# Side-chain replacements in an antibody against cyanophage Pam3 gp18

The target was a gp18 domain-containing protein, a baseplate plug component of cyanophage Pam3. Its site combined strand surfaces with loops, offering hydrophobic side chains, acidic groups and exposed backbone to an antibody Fv.

Target sequence: MQIIPFKEPAQWQEQIELDNQTFVLSFRWNAMNEYWVMDILTRDLVPIILGIKVVANYNLTSQYVNDGKPTGDIVCQNIIGGEGKIQRLDMGEVTELIYYSLGEFA

Starting Fv: VH: QVQLQQPGAELVKPGASVKMSCKASGYTKSYSLDTWVKQRPGQGLEWIGDIYTKRGTPNYNEKFKSKATLTVDTSSSTAYMQLRSLTSEDSAVYYCARLLVGKRYSENIEEYWGQGTSVTVSS VL: DIVLTQSPVSLAVSLGQRATISCRASESVIIVYVAYMYWYQQKPGQAPKLLIYRESNLASGIPARFSGSGSRTDFTLTIHPVEADDVATYYCQQRLNGRNTFGGGTKLEIK

Predicted starting complex, target first:
Amino acid sequence: MQIIPFKEPAQWQEQIELDNQTFVLSFRWNAMNEYWVMDILTRDLVPIILGIKVVANYNLTSQYVNDGKPTGDIVCQNIIGGEGKIQRLDMGEVTELIYYSLGEFA
Amino acid sequence: QVQLQQPGAELVKPGASVKMSCKASGYTKSYSLDTWVKQRPGQGLEWIGDIYTKRGTPNYNEKFKSKATLTVDTSSSTAYMQLRSLTSEDSAVYYCARLLVGKRYSENIEEYWGQGTSVTVSS
Amino acid sequence: DIVLTQSPVSLAVSLGQRATISCRASESVIIVYVAYMYWYQQKPGQAPKLLIYRESNLASGIPARFSGSGSRTDFTLTIHPVEADDVATYYCQQRLNGRNTFGGGTKLEIK
């Protein structure tokens, strides 16, 4: 498994290697509805999956069949067993983004 | 070396209320999930509820929702539980536990327990 | 609520042998790949002490002779080798979705 870094700004992006393939993850806080949104793009910023709602204790990518998506799972994991709603600054305190490679837990 | 200090014993009358404290001694982090647990003599552990100190919003076991009130005072690092309308069934040891927040998923958990408050309700 | 059923209710194990304590959940306590299953040791007159968190992770200061394992609904605490200091009652706990429950406990004695 691999921990995906999370940052404090309400909007930011990062380049990351997932299973030896490069992706760009873009994050923005939806202040009106109070949740994080994640986009997955190629190295060249070509959209793969847009508008993923970040929900605690949920596999964020398993429902998508888009070509070029990461082969593993991006999971938002609650580390303390609290409620599933995420406040803007809770990431890295009560929740974390984790990448699991395909078949890592058979 | 972090210890949670709880009052050792409380003797109370039926129908009364009791408010007990859980105070950290030594170094503590800014935020925690503070949990309360009931144990009657010779019986197992029963979860009452918890409270995340950053937001102060409690989360209750439905069984205890009308019995217990959880609060925190972050300036003193003290959690409180108030039990109301006491009956003999409320006679038990009540533990507090504090789970420190801000740990990464890959780091060891930090969870501390008080030694418990023995509540005796005289009938 | 998720009901946790521990077995056996009590067991006696010789020093140096293996003790195995089971905890069965009425529903899965796994979200994706993480089981929110916890194990506690409680000695008479003392507070519970965390041994294992999230199924198999050893809490700080706990000897490696304690281990946790499991799948979907069936979880096991293993103590090997058993030492005299291990005489206690052991509880499983689940922490799924903020609705915590404990197992009924298992008493370990030295044979």

All structures and binding outcomes here were computed, not measured in experiments. Numbering runs sequentially along each chain shown.

Initially, the heavy-chain loops met target I80 and the region from D90 to E96, while the first light-chain loop lay across target N57, V75, Q77 and Y100.

## Trial 1

Replacing Y with D at heavy-chain position 52, in CDR-H2, left computed binding about level. The tyrosine had hydrogen-bonded to target E93 and leaned against V94, whereas aspartate made no lasting contact. New contacts elsewhere, including heavy-chain Y31 with target V94, may have compensated. The replacement was not kept.

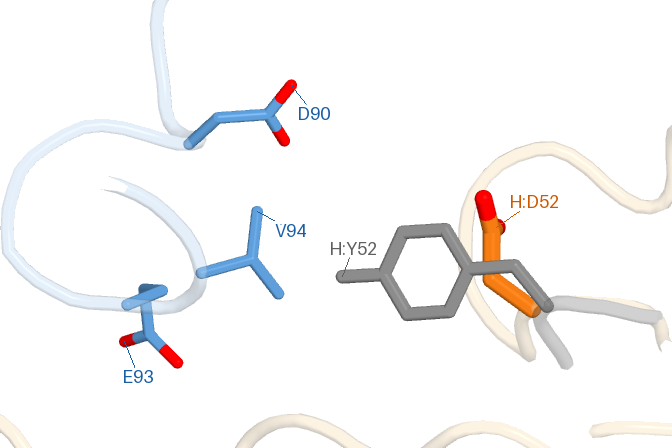
Heavy-chain Y to D at position 52 with target D90, E93 and V94, showing the old side chain in gray, the new in orange and the target's residues in blue. In every panel, a dashed line is a polar contact in that particular model; a bond that most other predictions lack is treated as absent in the text.

## Trial 2

R to Y at heavy-chain position 55, also in CDR-H2, was predicted to boost binding. Arginine had touched target Q87 and formed a salt bridge with D90. Tyrosine rested against both and hydrogen-bonded to D90, while heavy-chain K54 took up the salt bridge. The ring probably added contact surface without leaving the acid unpaired. This became the running best.

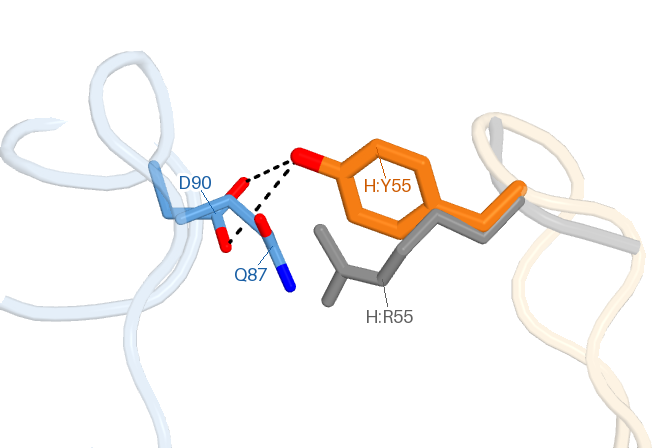
Heavy-chain R to Y at position 55 with target Q87 and D90.

## Trial 3

Heavy-chain Y to G at position 105, E to L at 107 and E to Q at 111, with light-chain I to L at 31, ranked better and were all carried forward.

The pose shifted. In CDR-H3, Y105 had covered target M1, I79, E96 and I98, whereas glycine made only a backbone hydrogen bond to E96. Heavy-chain L107, replacing a glutamate without stable contacts, now covered target M1, I3, E96 and I98. Heavy-chain position 111 stayed off the interface, and light-chain position 31 still touched target N57. Leucine plausibly suited this largely hydrophobic patch, but no replacement was isolated.

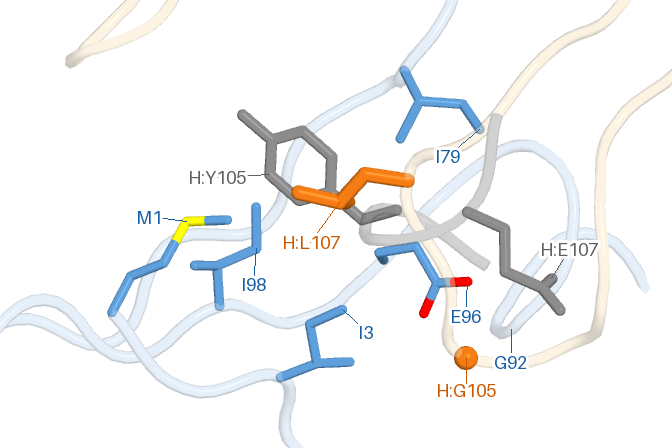
Heavy-chain Y to G at position 105 and E to L at 107 with target M1, I3, I79, E96 and I98, the old binder overlaid on the new pose.

## Trial 4

Heavy-chain L to V at position 33, L to F at 99 and S to N at 106, with light-chain Y to L at 36, were predicted to destabilize the complex greatly. Heavy-chain positions 33 and 99 still met target I80, and 106 remained peripheral. Light-chain Y36 had hydrogen-bonded to target N57, Q77 and the N78 backbone and touched I80 and G81. Leucine retained only G81. That loss may have contributed to the decline, and the set was discarded.

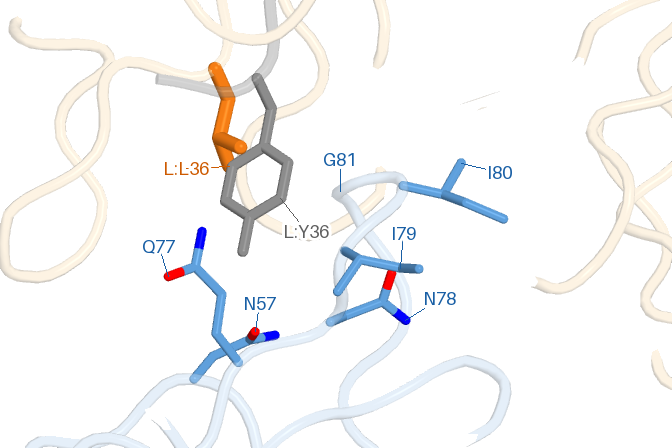
Light-chain Y to L at position 36 with target N57, Q77, N78, I80 and G81.

## Trial 5

With Y to F at heavy-chain position 31, in CDR-H1, the design ranked about the same. The ring kept its contact with target V94 and traded E93 for I80, suggesting that the hydroxyl mattered little. Tyrosine was retained.

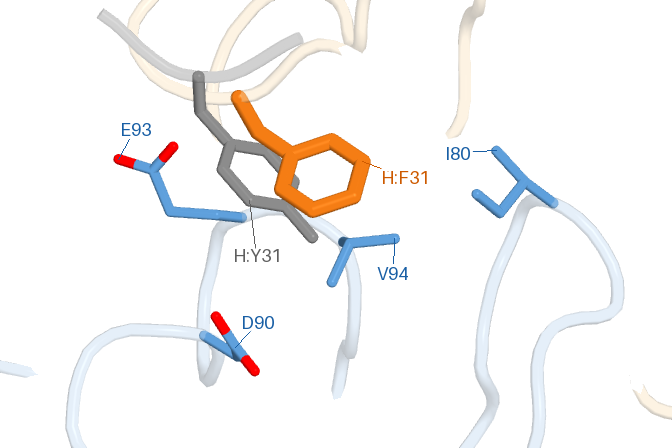
Heavy-chain Y to F at position 31 with target I80, E93 and V94.

## Trial 6

Computed binding went up with V to M at light-chain position 34, in CDR-L1. Valine had reached only target Q77, while the longer, flexible methionine also reached I79. Light-chain Y38 gained a hydrogen bond to the target I80 backbone. Added hydrophobic contact was a likely benefit, and this became the running best.

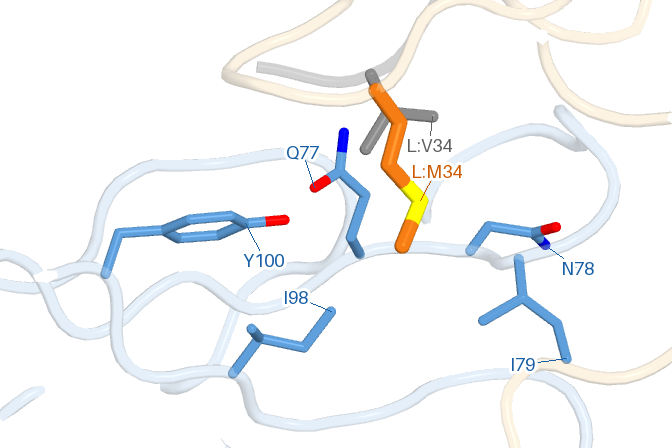
Light-chain V to M at position 34 with target Q77 and I79.

## Trial 7

Heavy-chain Y to D at position 31, L to F at 99 and V to R at 101, with light-chain R to K at 95, were far inferior by the score and were dropped.

Heavy-chain D31 gave up contact with target I80 and V94 and put a negative charge near E93. Heavy-chain F99 and light-chain K95 only grazed target I80. Heavy-chain R101 gained a salt bridge to target E96 but lost valine's contacts with I79 and V94. Charge repulsion and poorer hydrophobic fit may both have contributed.

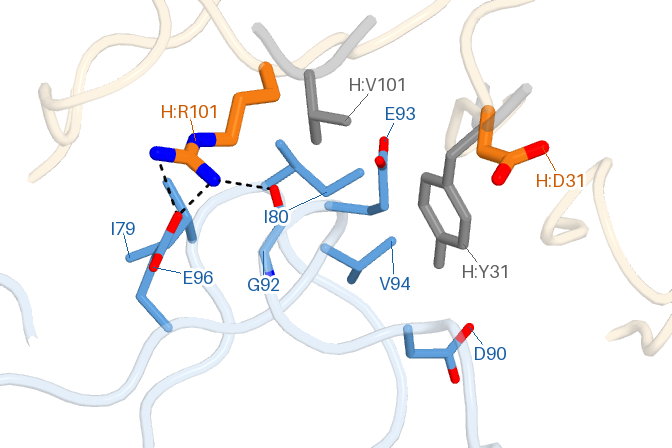
Heavy-chain V to R at position 101 and Y to D at 31 with target I79, I80, E93, V94 and E96.

## Trial 8

S to P at heavy-chain position 30 had little predicted effect on binding. Serine's hydrogen bond to target E93 disappeared and proline made no persistent contact, so this CDR-H1 bond appeared dispensable. The running best was unchanged.

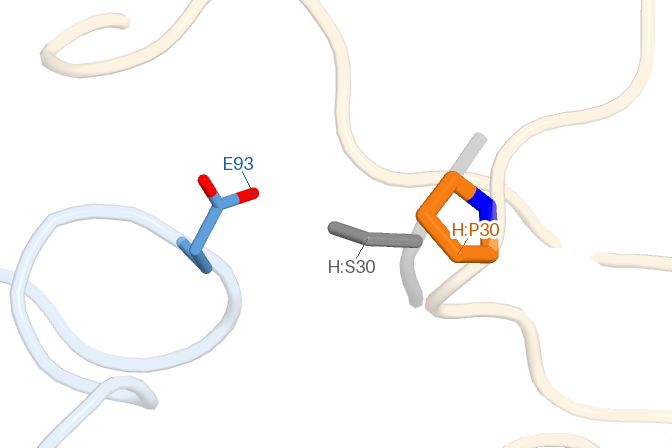
Heavy-chain S to P at position 30 with target E93.

## Trial 9

Heavy-chain Y to V at position 31, R to L at 104 and G to Y at 105, with light-chain R to E at 95, ranked worse and were not adopted.

Heavy-chain V31 lost target I80 and V94. Heavy-chain L104 gave up arginine's salt bridges to target E8 and E93 and its hydrogen bonds to the F6 and M91 backbones. Heavy-chain Y105 touched target P5 but lost the bond to E96, and light-chain E95 touched target I80 without bonding to its backbone. The cost could not be assigned to one replacement.

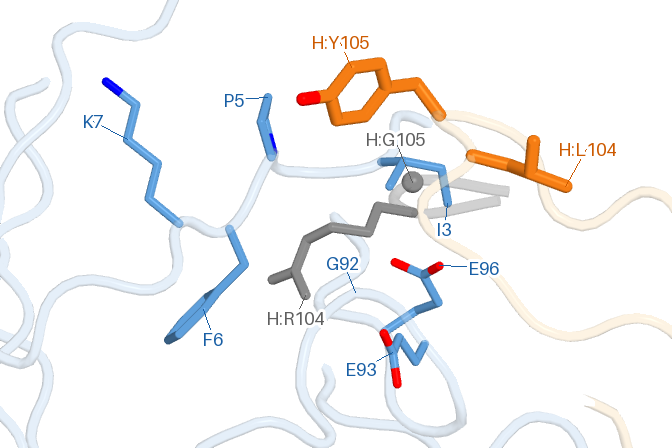
Heavy-chain R to L at position 104 and G to Y at 105 with target P5, F6, E93 and E96.

## Trial 10

R to Y at heavy-chain position 104 was roughly equivalent by the score. Tyrosine lost both salt bridges but lay against target F6 and G92, with a backbone-to-backbone hydrogen bond to G92. Aromatic contact apparently substituted for charge pairing. Arginine stayed in the running best.

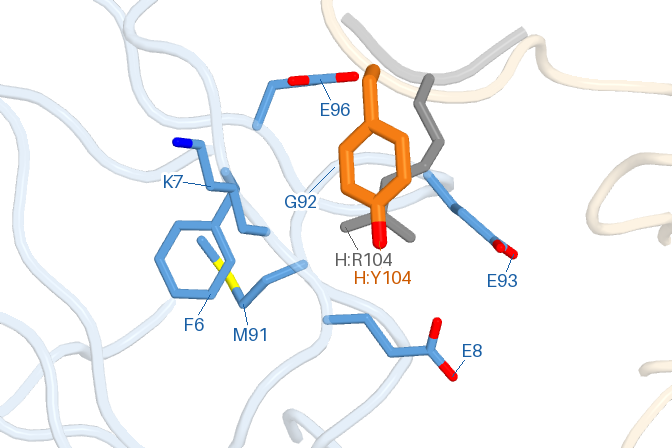
Heavy-chain R to Y at position 104 with target F6, E8, G92 and E93.

## Trial 11

Computed binding held steady with G to F at heavy-chain position 105. Phenylalanine kept the backbone hydrogen bond to target E96, added one to G92 and contacted P5 and F6. The contacts did not explain the absence of a gain, and glycine was kept.

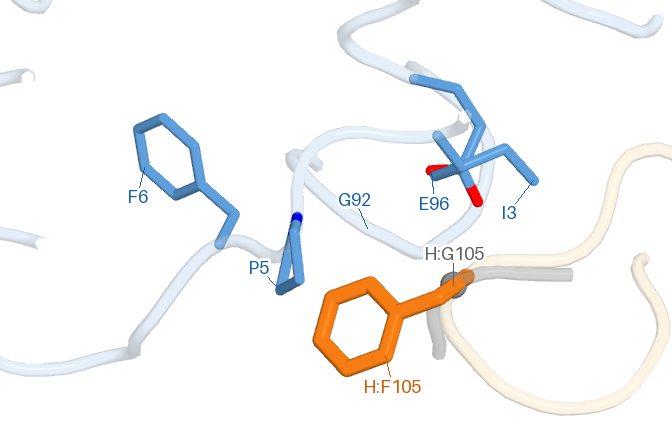
Heavy-chain G to F at position 105 with target P5, F6, G92 and E96.

## Trial 12

Heavy-chain S to G at position 106, with light-chain Y to F at 38, R to K at 95 and G to N at 98, ranked about level and were not carried forward.

Heavy-chain position 106 stayed marginal. Light-chain F38 and K95 both lost hydrogen bonds to the target I80 backbone. Light-chain N98, in CDR-L3, kept its bond to target G81, touched G82 and bonded to the E83 backbone. Gains and losses along this target loop may have cancelled.

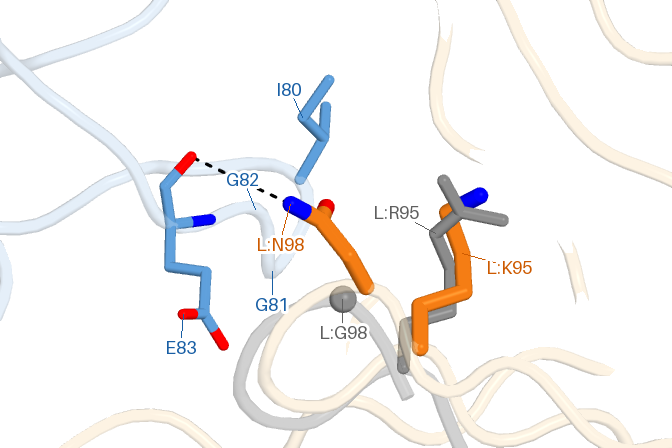
Light-chain G to N at position 98 and R to K at 95 with target I80, G81, G82 and E83.

## Trial 13

Heavy-chain S to K at position 30 and Y to K at 31, with light-chain V to M at 32 and R to Y at 54, were predicted to diminish binding sharply and were discarded.

The heavy-chain lysines formed no salt bridge with target E93, and the serine's hydrogen bond and the ring's contacts with I80 and V94 disappeared. Light-chain M32 added target N59 and Q77 to its contacts, while light-chain Y54 preserved the interactions with target I79. Losing the heavy-chain ring was a plausible but unisolated cause.

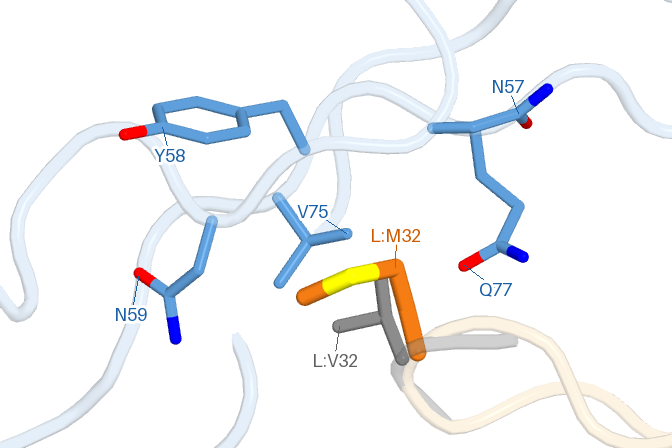
Light-chain V to M at position 32 with target N57, Y58, N59, V75 and Q77.

## Trial 14

Y to H at light-chain position 36 left predicted stability essentially unchanged. Histidine lost the hydrogen bonds to target Q77 and N78, but lay against I79, I80 and G81 and bonded to the G81 backbone. Unlike leucine in trial 4, it offered a polar ring, which may explain its tolerance. Tyrosine was retained.

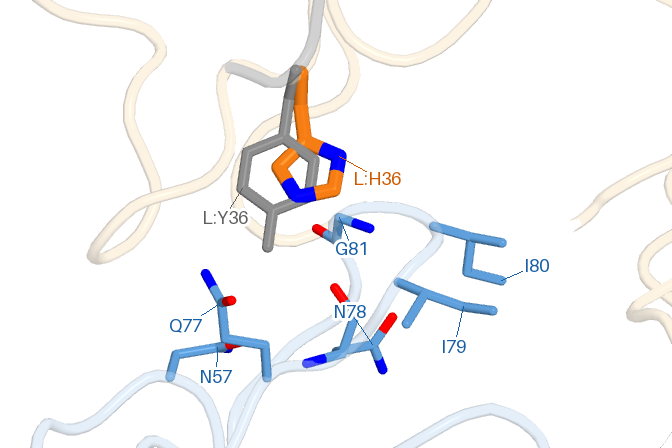
Light-chain Y to H at position 36 with target Q77, N78, I79, I80 and G81.

## Trial 15

The design with V to P at light-chain position 32 ranked much like the running best and did not displace it. Proline, similarly compact and nonpolar, kept target N57 and V75 and exchanged Y58 for Q77.

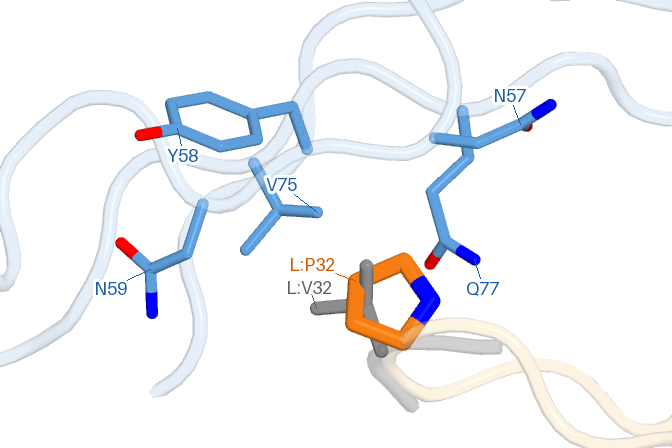
Light-chain V to P at position 32 with target N57, Y58, V75 and Q77.

## Trial 16

Computed binding went down with L to K at heavy-chain position 107, and leucine was kept. Of leucine's contacts with target M1, I3, E96 and I98, lysine retained only I3, forming no salt bridge to E96. Together with the original glutamate's lack of contact, this suggested a preference for a hydrophobic side chain.

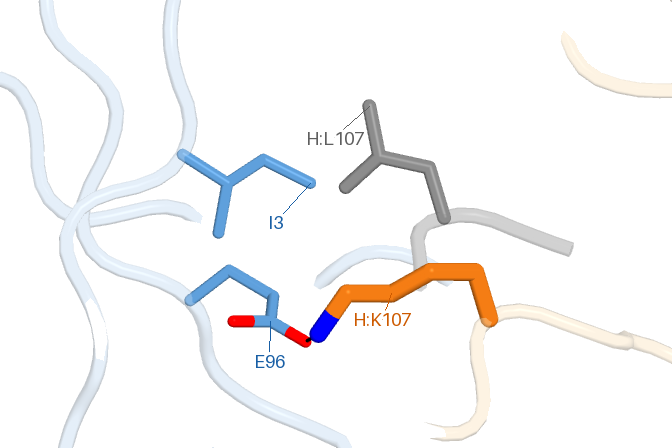
Heavy-chain L to K at position 107 with target I3 and E96, the old binder overlaid on the new pose.

## The final design and the target's preferences

The best design came from trial 6 and combined heavy-chain Y55, G105, L107 and Q111 with light-chain L31 and M34. It ranked far better than the start, and its interface was predicted with moderate confidence.

Final Fv: VH: QVQLQQPGAELVKPGASVKMSCKASGYTKSYSLDTWVKQRPGQGLEWIGDIYTKYGTPNYNEKFKSKATLTVDTSSSTAYMQLRSLTSEDSAVYYCARLLVGKRGSLNIEQYWGQGTSVTVSS VL: DIVLTQSPVSLAVSLGQRATISCRASESVILVYMAYMYWYQQKPGQAPKLLIYRESNLASGIPARFSGSGSRTDFTLTIHPVEADDVATYYCQQRLNGRNTFGGGTKLEIK

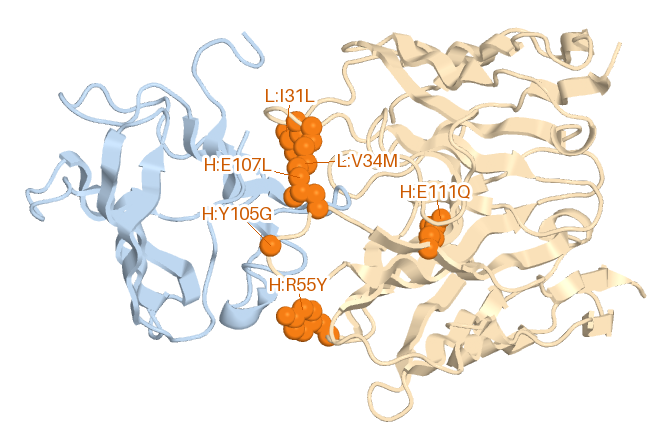
The final complex, with the target in pale blue, the binder in pale orange and side chains differing from the start as orange spheres.

The predictions favored hydrophobic coverage of two target regions. The M1, I3 and I98 patch suited heavy-chain L107. Target I79 and I80 were met by light-chain M34 and heavy-chain L33, L99 and V101. Heavy-chain Y55 suited target Q87 and D90, and light-chain Y33, never varied, covered target D73, V75, Y100 and F105.

The predictions also supported an aromatic ring at heavy-chain position 31, a hydrogen-bonding ring at light-chain 36, and arginine or tyrosine at heavy-chain 104. Lysine at heavy-chain 107 was disfavored. Phenylalanine at heavy-chain 99 and nonaromatic residues at heavy-chain 31 appeared only in inferior combinations, making them tentative choices to avoid. Although the site was acidic, the predictions gave no support for trading hydrophobic contact for positive charge.